Designing a minibinder against a GIY-YIG nuclease family protein

The target is a GIY-YIG nuclease family protein from Ramlibacter sp. WS9, or possibly one domain of it.

Target sequence: MASVTPYWLYLLECEGGVYYAGIALDVEQRFFQHVFGLGAKFTRSRPPLRVLAAREYLSKGDALRAELRLKALPRSSKLGFFEVEAKTRLA

Its site comprises the helical residues Glu28, Gln29, Phe31 through Phe36, Thr43 and Arg44, the strand from Leu49 to Val51, and the loop residues Glu15, Asp26, Gly37, Leu38, Pro47 and Pro48. The binder has 92 residues and faces this site mainly with its first two helices.

Starting design: SPKVTLEEIARVGKEVREKYGDKVSKEDLNEIVANADRFLREAGGDLKAWIEKLVEYAKKSPLREPVEFFVERLAEYLPRREAEELLKKLLQ

A model of the two together, with the target as the first chain:
Amino acid sequence: MASVTPYWLYLLECEGGVYYAGIALDVEQRFFQHVFGLGAKFTRSRPPLRVLAAREYLSKGDALRAELRLKALPRSSKLGFFEVEAKTRLA
Amino acid sequence: SPKVTLEEIARVGKEVREKYGDKVSKEDLNEIVANADRFLREAGGDLKAWIEKLVEYAKKSPLREPVEFFVERLAEYLPRREAEELLKKLLQ
């Protein structure tokens, strides 16, 4: 029986007021990586300022699918994505 | 005692990257990052306690110079007396 490893979807605010979305096993550790230039190419040119939101998913695949949905949303709707997901959380 | 914010970490980390990003290997930078994050969690987010752990790490690390720079920048967010006390430990 294979075990699943939870993954986090997260949203960063970066310099210039732009957003960056990604997935990670550990959001705080990933934020440190972005800050020090070890993250994505985007965040090397636009350093992150803060984590706006994060949400845990049961697996990497679930987080990746959620990331695709989040990235398809206009900027004004991205934070709302996390609020809707939180309100429908499993008990 | 003050809790460190992610914004403060972002500002200081940018300074470290600008000064040492092309002077420290990716592996070594990842090591600094992993330890910095672990020590922050152990310190419960407390800035002074975090810096104390980073000072001890710097003294024992071949990566001393970039970690000392990181400590010096973080200490600017502490009251001057506390910052001076912690920075003196780097000289011991």

None of these binders has been made or tested; all structures and binding effects are computed. Every replacement is in the binder, and each trial is compared with the parent, the best design so far.

Trial 1. With glutamate 7 to phenylalanine, glycine 13 to valine and arginine 17 to aspartate in place, predicted binding is far worse. In the parent's first helix, Glu7 forms a salt bridge with target Arg50, Gly13 grazes target Val35 and Phe36, and Arg17 lies against target Phe36 and Gly37. The variant cannot be placed reliably, so lost charge pairing and crowding at position 13 are only possible causes. The parent stays.

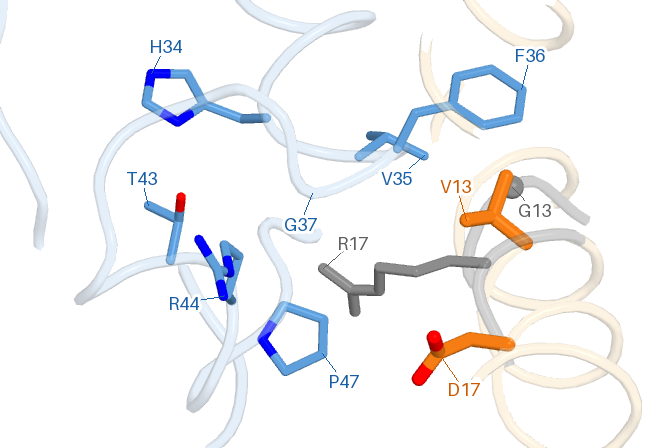
Arginine 17 to aspartate and glycine 13 to valine near target Val35, Phe36 and Gly37, with old side chains gray, new ones orange and target residues blue. Each close-up shows one of several predicted models, with close polar atoms joined by dashes; the discussion ignores those that don't recur across predictions.

Trial 2. The computed verdict on isoleucine 9 to methionine, aspartate 37 to phenylalanine and leucine 40 to phenylalanine is greatly improved binding. All three positions keep their contact with target Phe32. In the second helix, Asp37 had placed a negative charge beside target Asp26 and Glu28; Phe37 removes that likely repulsion while still covering target Glu28 and Gln29. Binder Arg17 also gains a hydrogen bond to the backbone of target Thr43. The trio is carried forward.

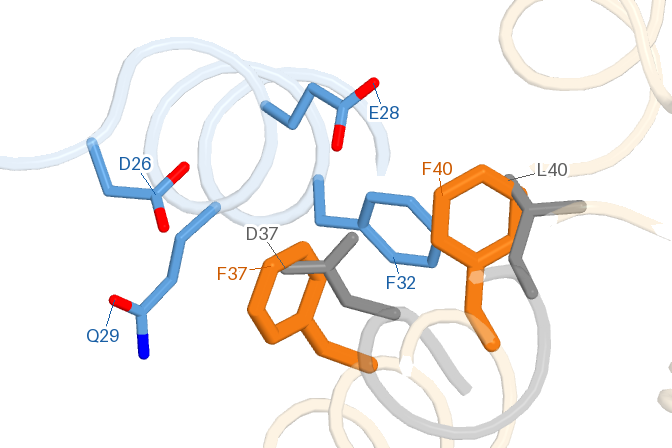
Aspartate 37 and leucine 40 to phenylalanine, beside target Asp26, Glu28, Gln29 and Phe32.

Trial 3. Asparagine 30 to lysine leaves predicted binding about the same. Either side chain reaches from the second helix to target Leu38, suggesting that this contact is undemanding. Binder Arg17 loses its hydrogen bond to target Thr43 at no evident cost. The parent keeps Asn30.

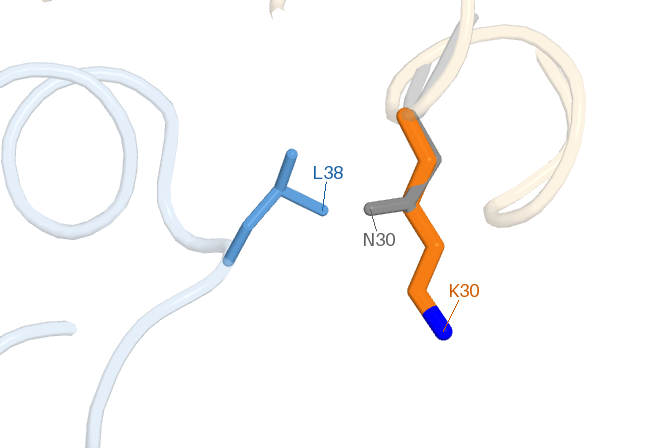
Asparagine 30 to lysine, beside target Leu38.

Trial 4. With phenylalanine 37 to aspartate, the binder is expected to bind far worse. The ring's contacts with target Glu28, Gln29 and Phe32 give way to an uncertain binding arrangement. This reversal isolates one part of trial 2 and shows that Met9 and Phe40 do not suffice without Phe37. Aspartate probably both leaves nonpolar surface uncovered and repels the nearby acids. Phe37 remains.

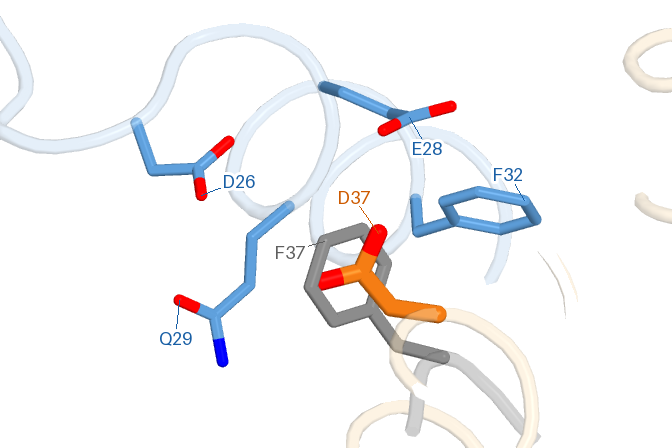
Phenylalanine 37 to aspartate, near target Asp26, Glu28, Gln29 and Phe32.

Trial 5. For alanine 36 to valine, phenylalanine 39 to histidine and phenylalanine 40 to glutamate, the modelled verdict is greatly reduced binding. Of these second-helix residues, Ala36 only brushes target Phe32, Phe39 makes no consistent target contact, and Phe40 rests against target Phe32. No dependable complex emerges for the variant. Putting an acid near target Phe32 and Glu28 is a plausible cause, although the replacements cannot be separated. None is kept.

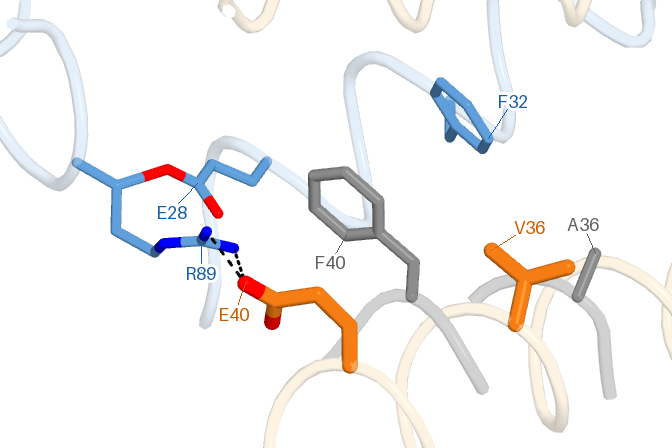
Phenylalanine 40 to glutamate and alanine 36 to valine, with target Glu28, Phe32 and Arg89.

Trial 6. Together, leucine 6 to glutamate, phenylalanine 40 to leucine and phenylalanine 70 to tryptophan weaken predicted binding. Glu6 retains leucine's contacts with target Phe31 and Val51, adding one with Arg50 and a hydrogen bond to the Val51 backbone. Trp70, in the fourth helix, extends its reach from target Phe36 to Phe32, but Leu40 scarcely meets Phe32. Looser packing at position 40, or the cost of burying Glu6, may outweigh the gains. The parent stands.

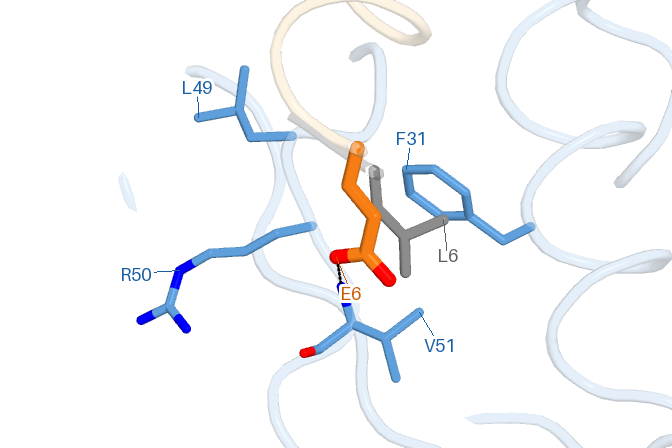
Leucine 6 to glutamate, near target Phe31, Leu49, Arg50 and Val51.

Trial 7. With leucine 6 to arginine alone, modelled binding is far worse. Arg6 still touches target Phe31 and Val51, but binder Ala10 loses target Leu49, and binder Phe40 shifts from target Phe32 to Glu28. A long, charged side chain may suit this nonpolar patch poorly and unsettle the wider fit, which a new contact between binder Ala36 and target Phe32 does not rescue. Leu6 is retained.

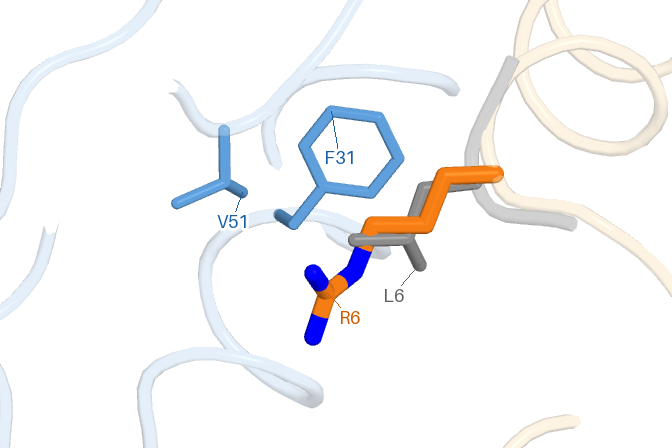
Leucine 6 to arginine, beside target Phe31 and Val51.

Trial 8. The predicted verdict on methionine 9 to isoleucine, arginine 17 to tyrosine and arginine 41 to tyrosine is much poorer binding. In the parent, Met9 contacts target Phe32, Arg17 donates hydrogen bonds to the backbone of target Val35 and Thr43, and Arg41 pairs with target Asp26. Tyrosine has neither arginine's charge nor its flexibility, which may matter, but the variant's position is too uncertain to say. The parent is unchanged.

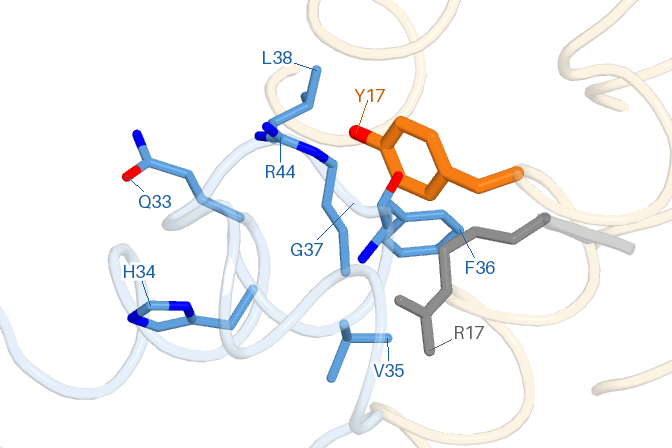
Arginine 17 to tyrosine, with the variant laid onto the parent's pose, near target residues Gln33 through Leu38 and Arg44.

Trial 9. Valine 33 to isoleucine weakens binding in the model. Both side chains project from the second helix toward target Phe32, Phe36 and Leu38, so the contacts do not explain the decline. The space may simply be too snug for an extra carbon. Val33 stays.

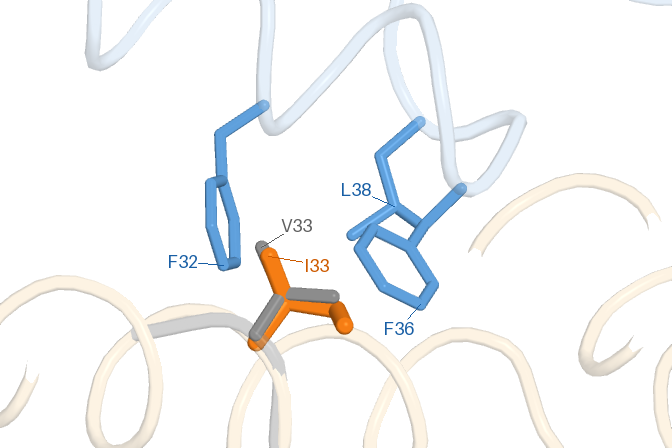
Valine 33 to isoleucine, among target Phe32, Phe36 and Leu38.

Trial 10. With arginine 17 to methionine, leucine 29 to tyrosine and alanine 36 to tyrosine, the binder is predicted to bind worse. Tyr29 keeps target Leu38 and adds a hydrogen bond to the backbone of target Phe36, while Tyr36 meets target Phe32 and Phe36. Met17 lies along target Phe36, Gly37 and Arg44 but cannot supply arginine's hydrogen bonds. That loss, or the bulk of the tyrosines, could be responsible. The set is dropped.

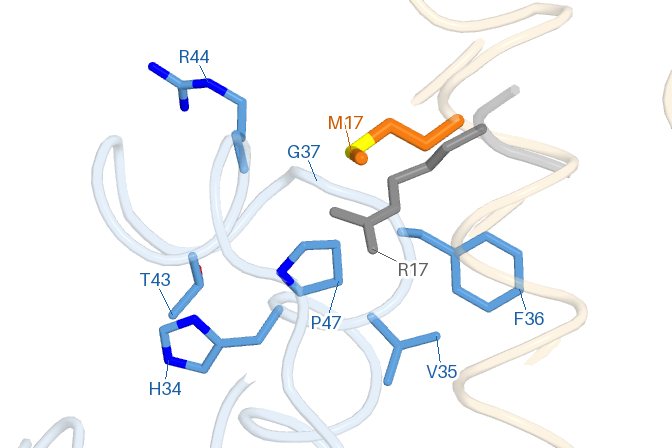
Arginine 17 to methionine, near target Val35, Phe36, Gly37, Thr43 and Arg44.

Trial 11. The computed verdict on glycine 13 to alanine is improved binding. Where glycine hardly reaches target Val35 and Phe36, the methyl group settles against both, and binder Ala10 trades target Leu49 for Val35. Alanine probably fills a small gap and may also steady the first helix. The gain comes even though binder Arg17 loses its hydrogen bonds to target Val35 and Thr43. Ala13 joins the parent.

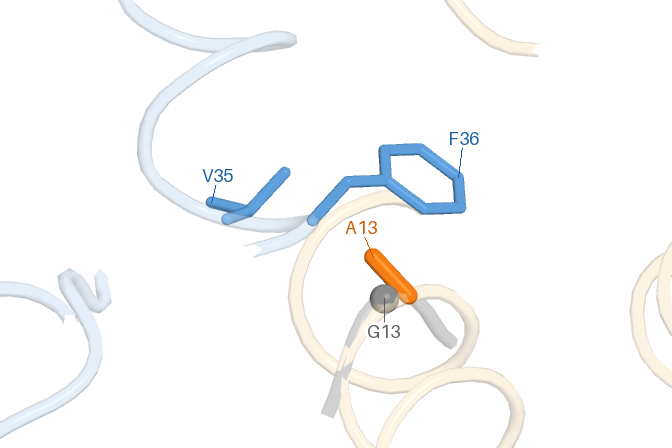
Glycine 13 to alanine, beside target Val35 and Phe36.

Trial 12. Phenylalanine 37 to tryptophan is expected to weaken binding. The larger ring touches the same target residues, Glu28, Gln29 and Phe32, but binder Met9 loses target Phe31 and Val35, and binder Phe40 loses target Phe32. Although binder Ala36 gains contact with that ring, tryptophan seems to wedge other neighbors away. Phe37 is kept.

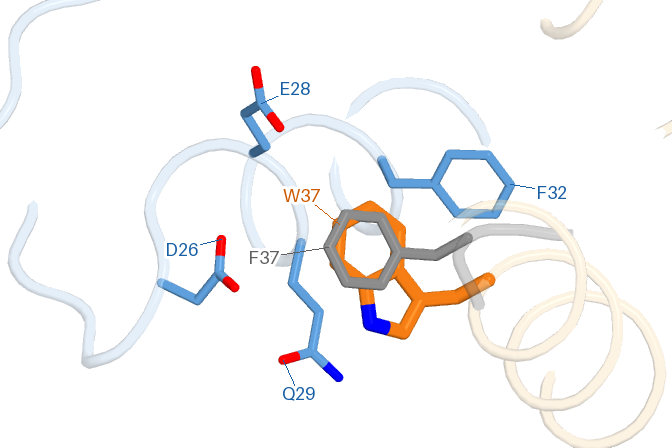
Phenylalanine 37 to tryptophan, near target Asp26, Glu28, Gln29 and Phe32.

Trial 13. With proline 2 to arginine, valine 16 to phenylalanine and alanine 36 to valine, predicted binding is better. Position 2 lies in a loop and has no regular target partner in either form. Phe16 presents a larger surface than valine to target Phe36, and Val36 engages target Phe32 and Phe36, which alanine largely misses. Fuller nonpolar packing is the likely reason, though no single replacement can claim the credit. All three pass into the parent.

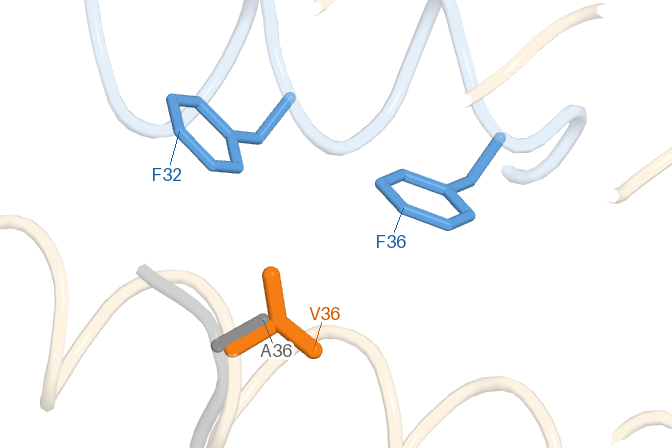
Alanine 36 to valine, beside target Phe32 and Phe36.

Trial 14. For arginine 11 to lysine, asparagine 30 to lysine and leucine 91 to serine, the modelled verdict is essentially unchanged binding. Positions 11 and 91, in the first and fifth helices, make no lasting target contact before or after. Lys30 preserves the contact with target Leu38, as in trial 3. The parent stays.

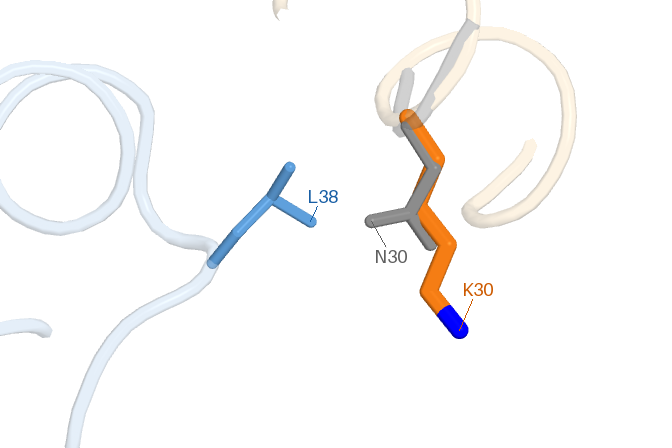
Asparagine 30 to lysine, with target Leu38.

Trial 15. Leucine 78 to arginine leaves computed binding about the same. This loop position lies away from the target with either side chain, so the new charge presumably has little to act on. It is not adopted.

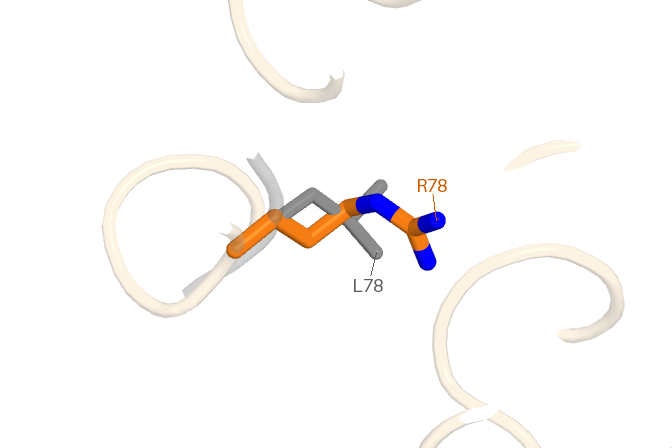
Leucine 78 to arginine, with no target residue close enough to draw.

Trial 16. With valine 55 to glutamate, leucine 78 to arginine and leucine 86 to lysine, the binder is expected to bind much as before. These positions, in the third helix, a loop and the fifth helix, remain outside the interface. Binder Arg11 comes near the like charge of target Arg50 without apparent penalty. The parent stands.

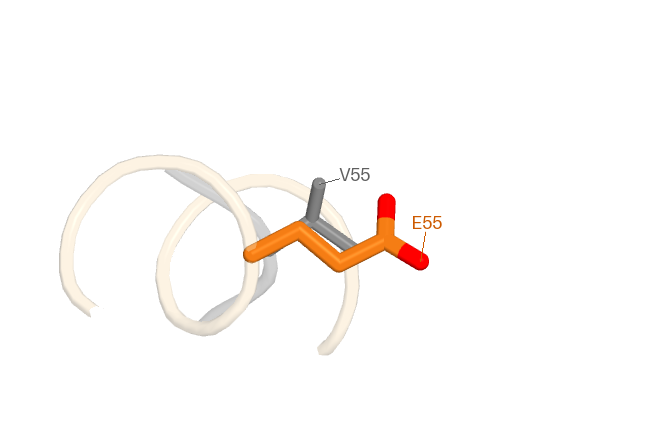
Valine 55 to glutamate, with no target residue near enough to show.

Trial 17. The predicted verdict on lysine 14 to aspartate, valine 36 to isoleucine and phenylalanine 37 to isoleucine is sharply reduced binding. Asp14 gives up the salt bridge to target Glu15 and only skims target Pro47. Ile36 keeps valine's partners, but Ile37 retains only target Phe32, leaving Glu28 and Gln29, and binder Val33 also loses target Phe32. The broken charge pair and thinner packing may both contribute. None is carried forward.

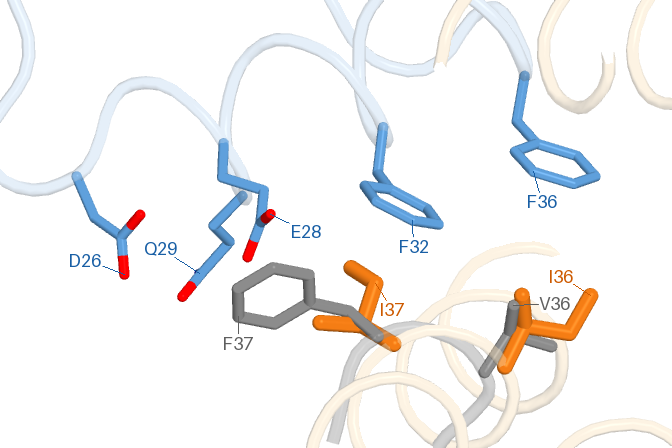
Phenylalanine 37 and valine 36 to isoleucine, near target Glu28, Gln29, Phe32 and Phe36.

Trial 18. Glutamate 7 to alanine, alanine 13 to tyrosine and lysine 26 to arginine together greatly weaken predicted binding. In the parent, Glu7 lies against target Arg50, Ala13 fits against target Val35 and Phe36, and Lys26 just reaches target Leu38. The variant finds no convincing placement. Tyrosine may overfill the space at position 13, but, as in trial 1, Glu7 is lost at the same time. The parent remains.

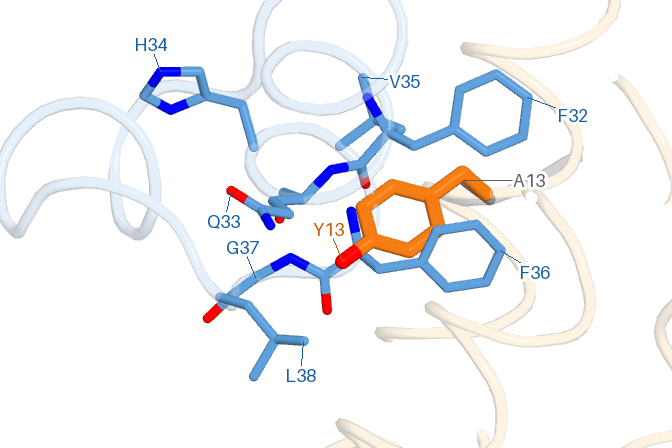
Alanine 13 to tyrosine, with the variant laid onto the parent's pose, beside target residues Phe32 through Leu38.

Trial 19. With arginine 17 to glutamine, asparagine 30 to methionine and arginine 41 to histidine, modelled binding is worse. Gln17 hydrogen-bonds to the backbone of target Phe36 instead of Arg44 and loses target Gly37, while Met30 keeps target Leu38. His41 gives up the salt bridges to target Asp26 and Glu28, and binder Val36 loses target Phe36. The missing reach and charge of the arginines offer a plausible explanation. The parent is retained.

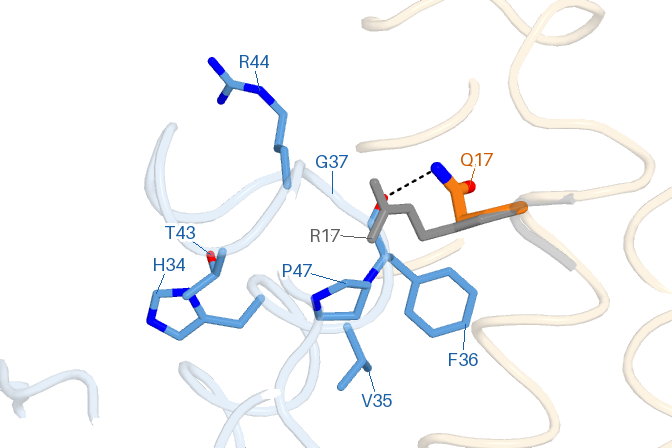
Arginine 17 to glutamine, near target Val35, Phe36, Gly37 and Arg44.

The best design overall is that of trial 13, which differs from the start by Arg2, Met9, Ala13, Phe16, Val36, Phe37 and Phe40. Its interface is modelled with confidence, and its predicted binding is far better than the starting design's.

Final design: SRKVTLEEMARVAKEFREKYGDKVSKEDLNEIVANVFRFFREAGGDLKAWIEKLVEYAKKSPLREPVEFFVERLAEYLPRREAEELLKKLLQ

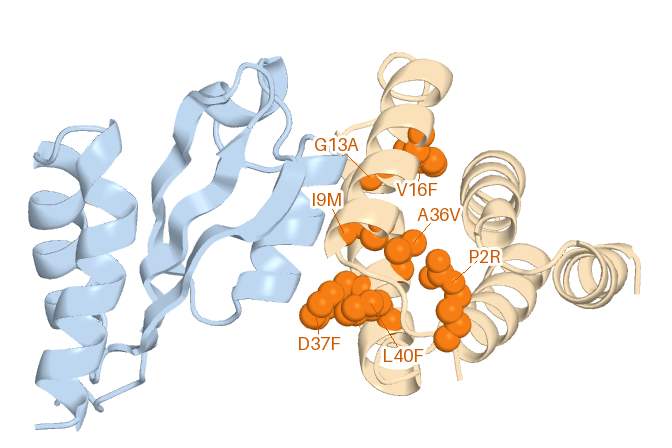
The final complex, with the target pale blue, the binder pale orange and side chains that differ from the start as orange spheres.

The predictions favor a closely fitted nonpolar surface over target Phe31, Phe32, Val35 and Phe36. Single replacements give the clearest support for binder Phe37 over aspartate or tryptophan, Ala13 over glycine, Val33 over isoleucine and Leu6 over arginine. Binder Met9, Phe16, Val36 and Phe40 extend this surface, though their individual contributions are unresolved, and Trp50 and Phe70 complete it.

Around this core, the predictions favor keeping binder Arg41 opposite target Asp26 and Glu28, Lys14 opposite target Glu15, Glu7 beside target Arg50, and Arg17 within reach of the target backbone, although these preferences rest on combined replacements. Binder position 30 accepts asparagine or lysine, and the distant positions tried matter little. The choices to avoid are an acid facing the target's acidic patch, charge within the nonpolar core, and extra bulk where the fit is already close.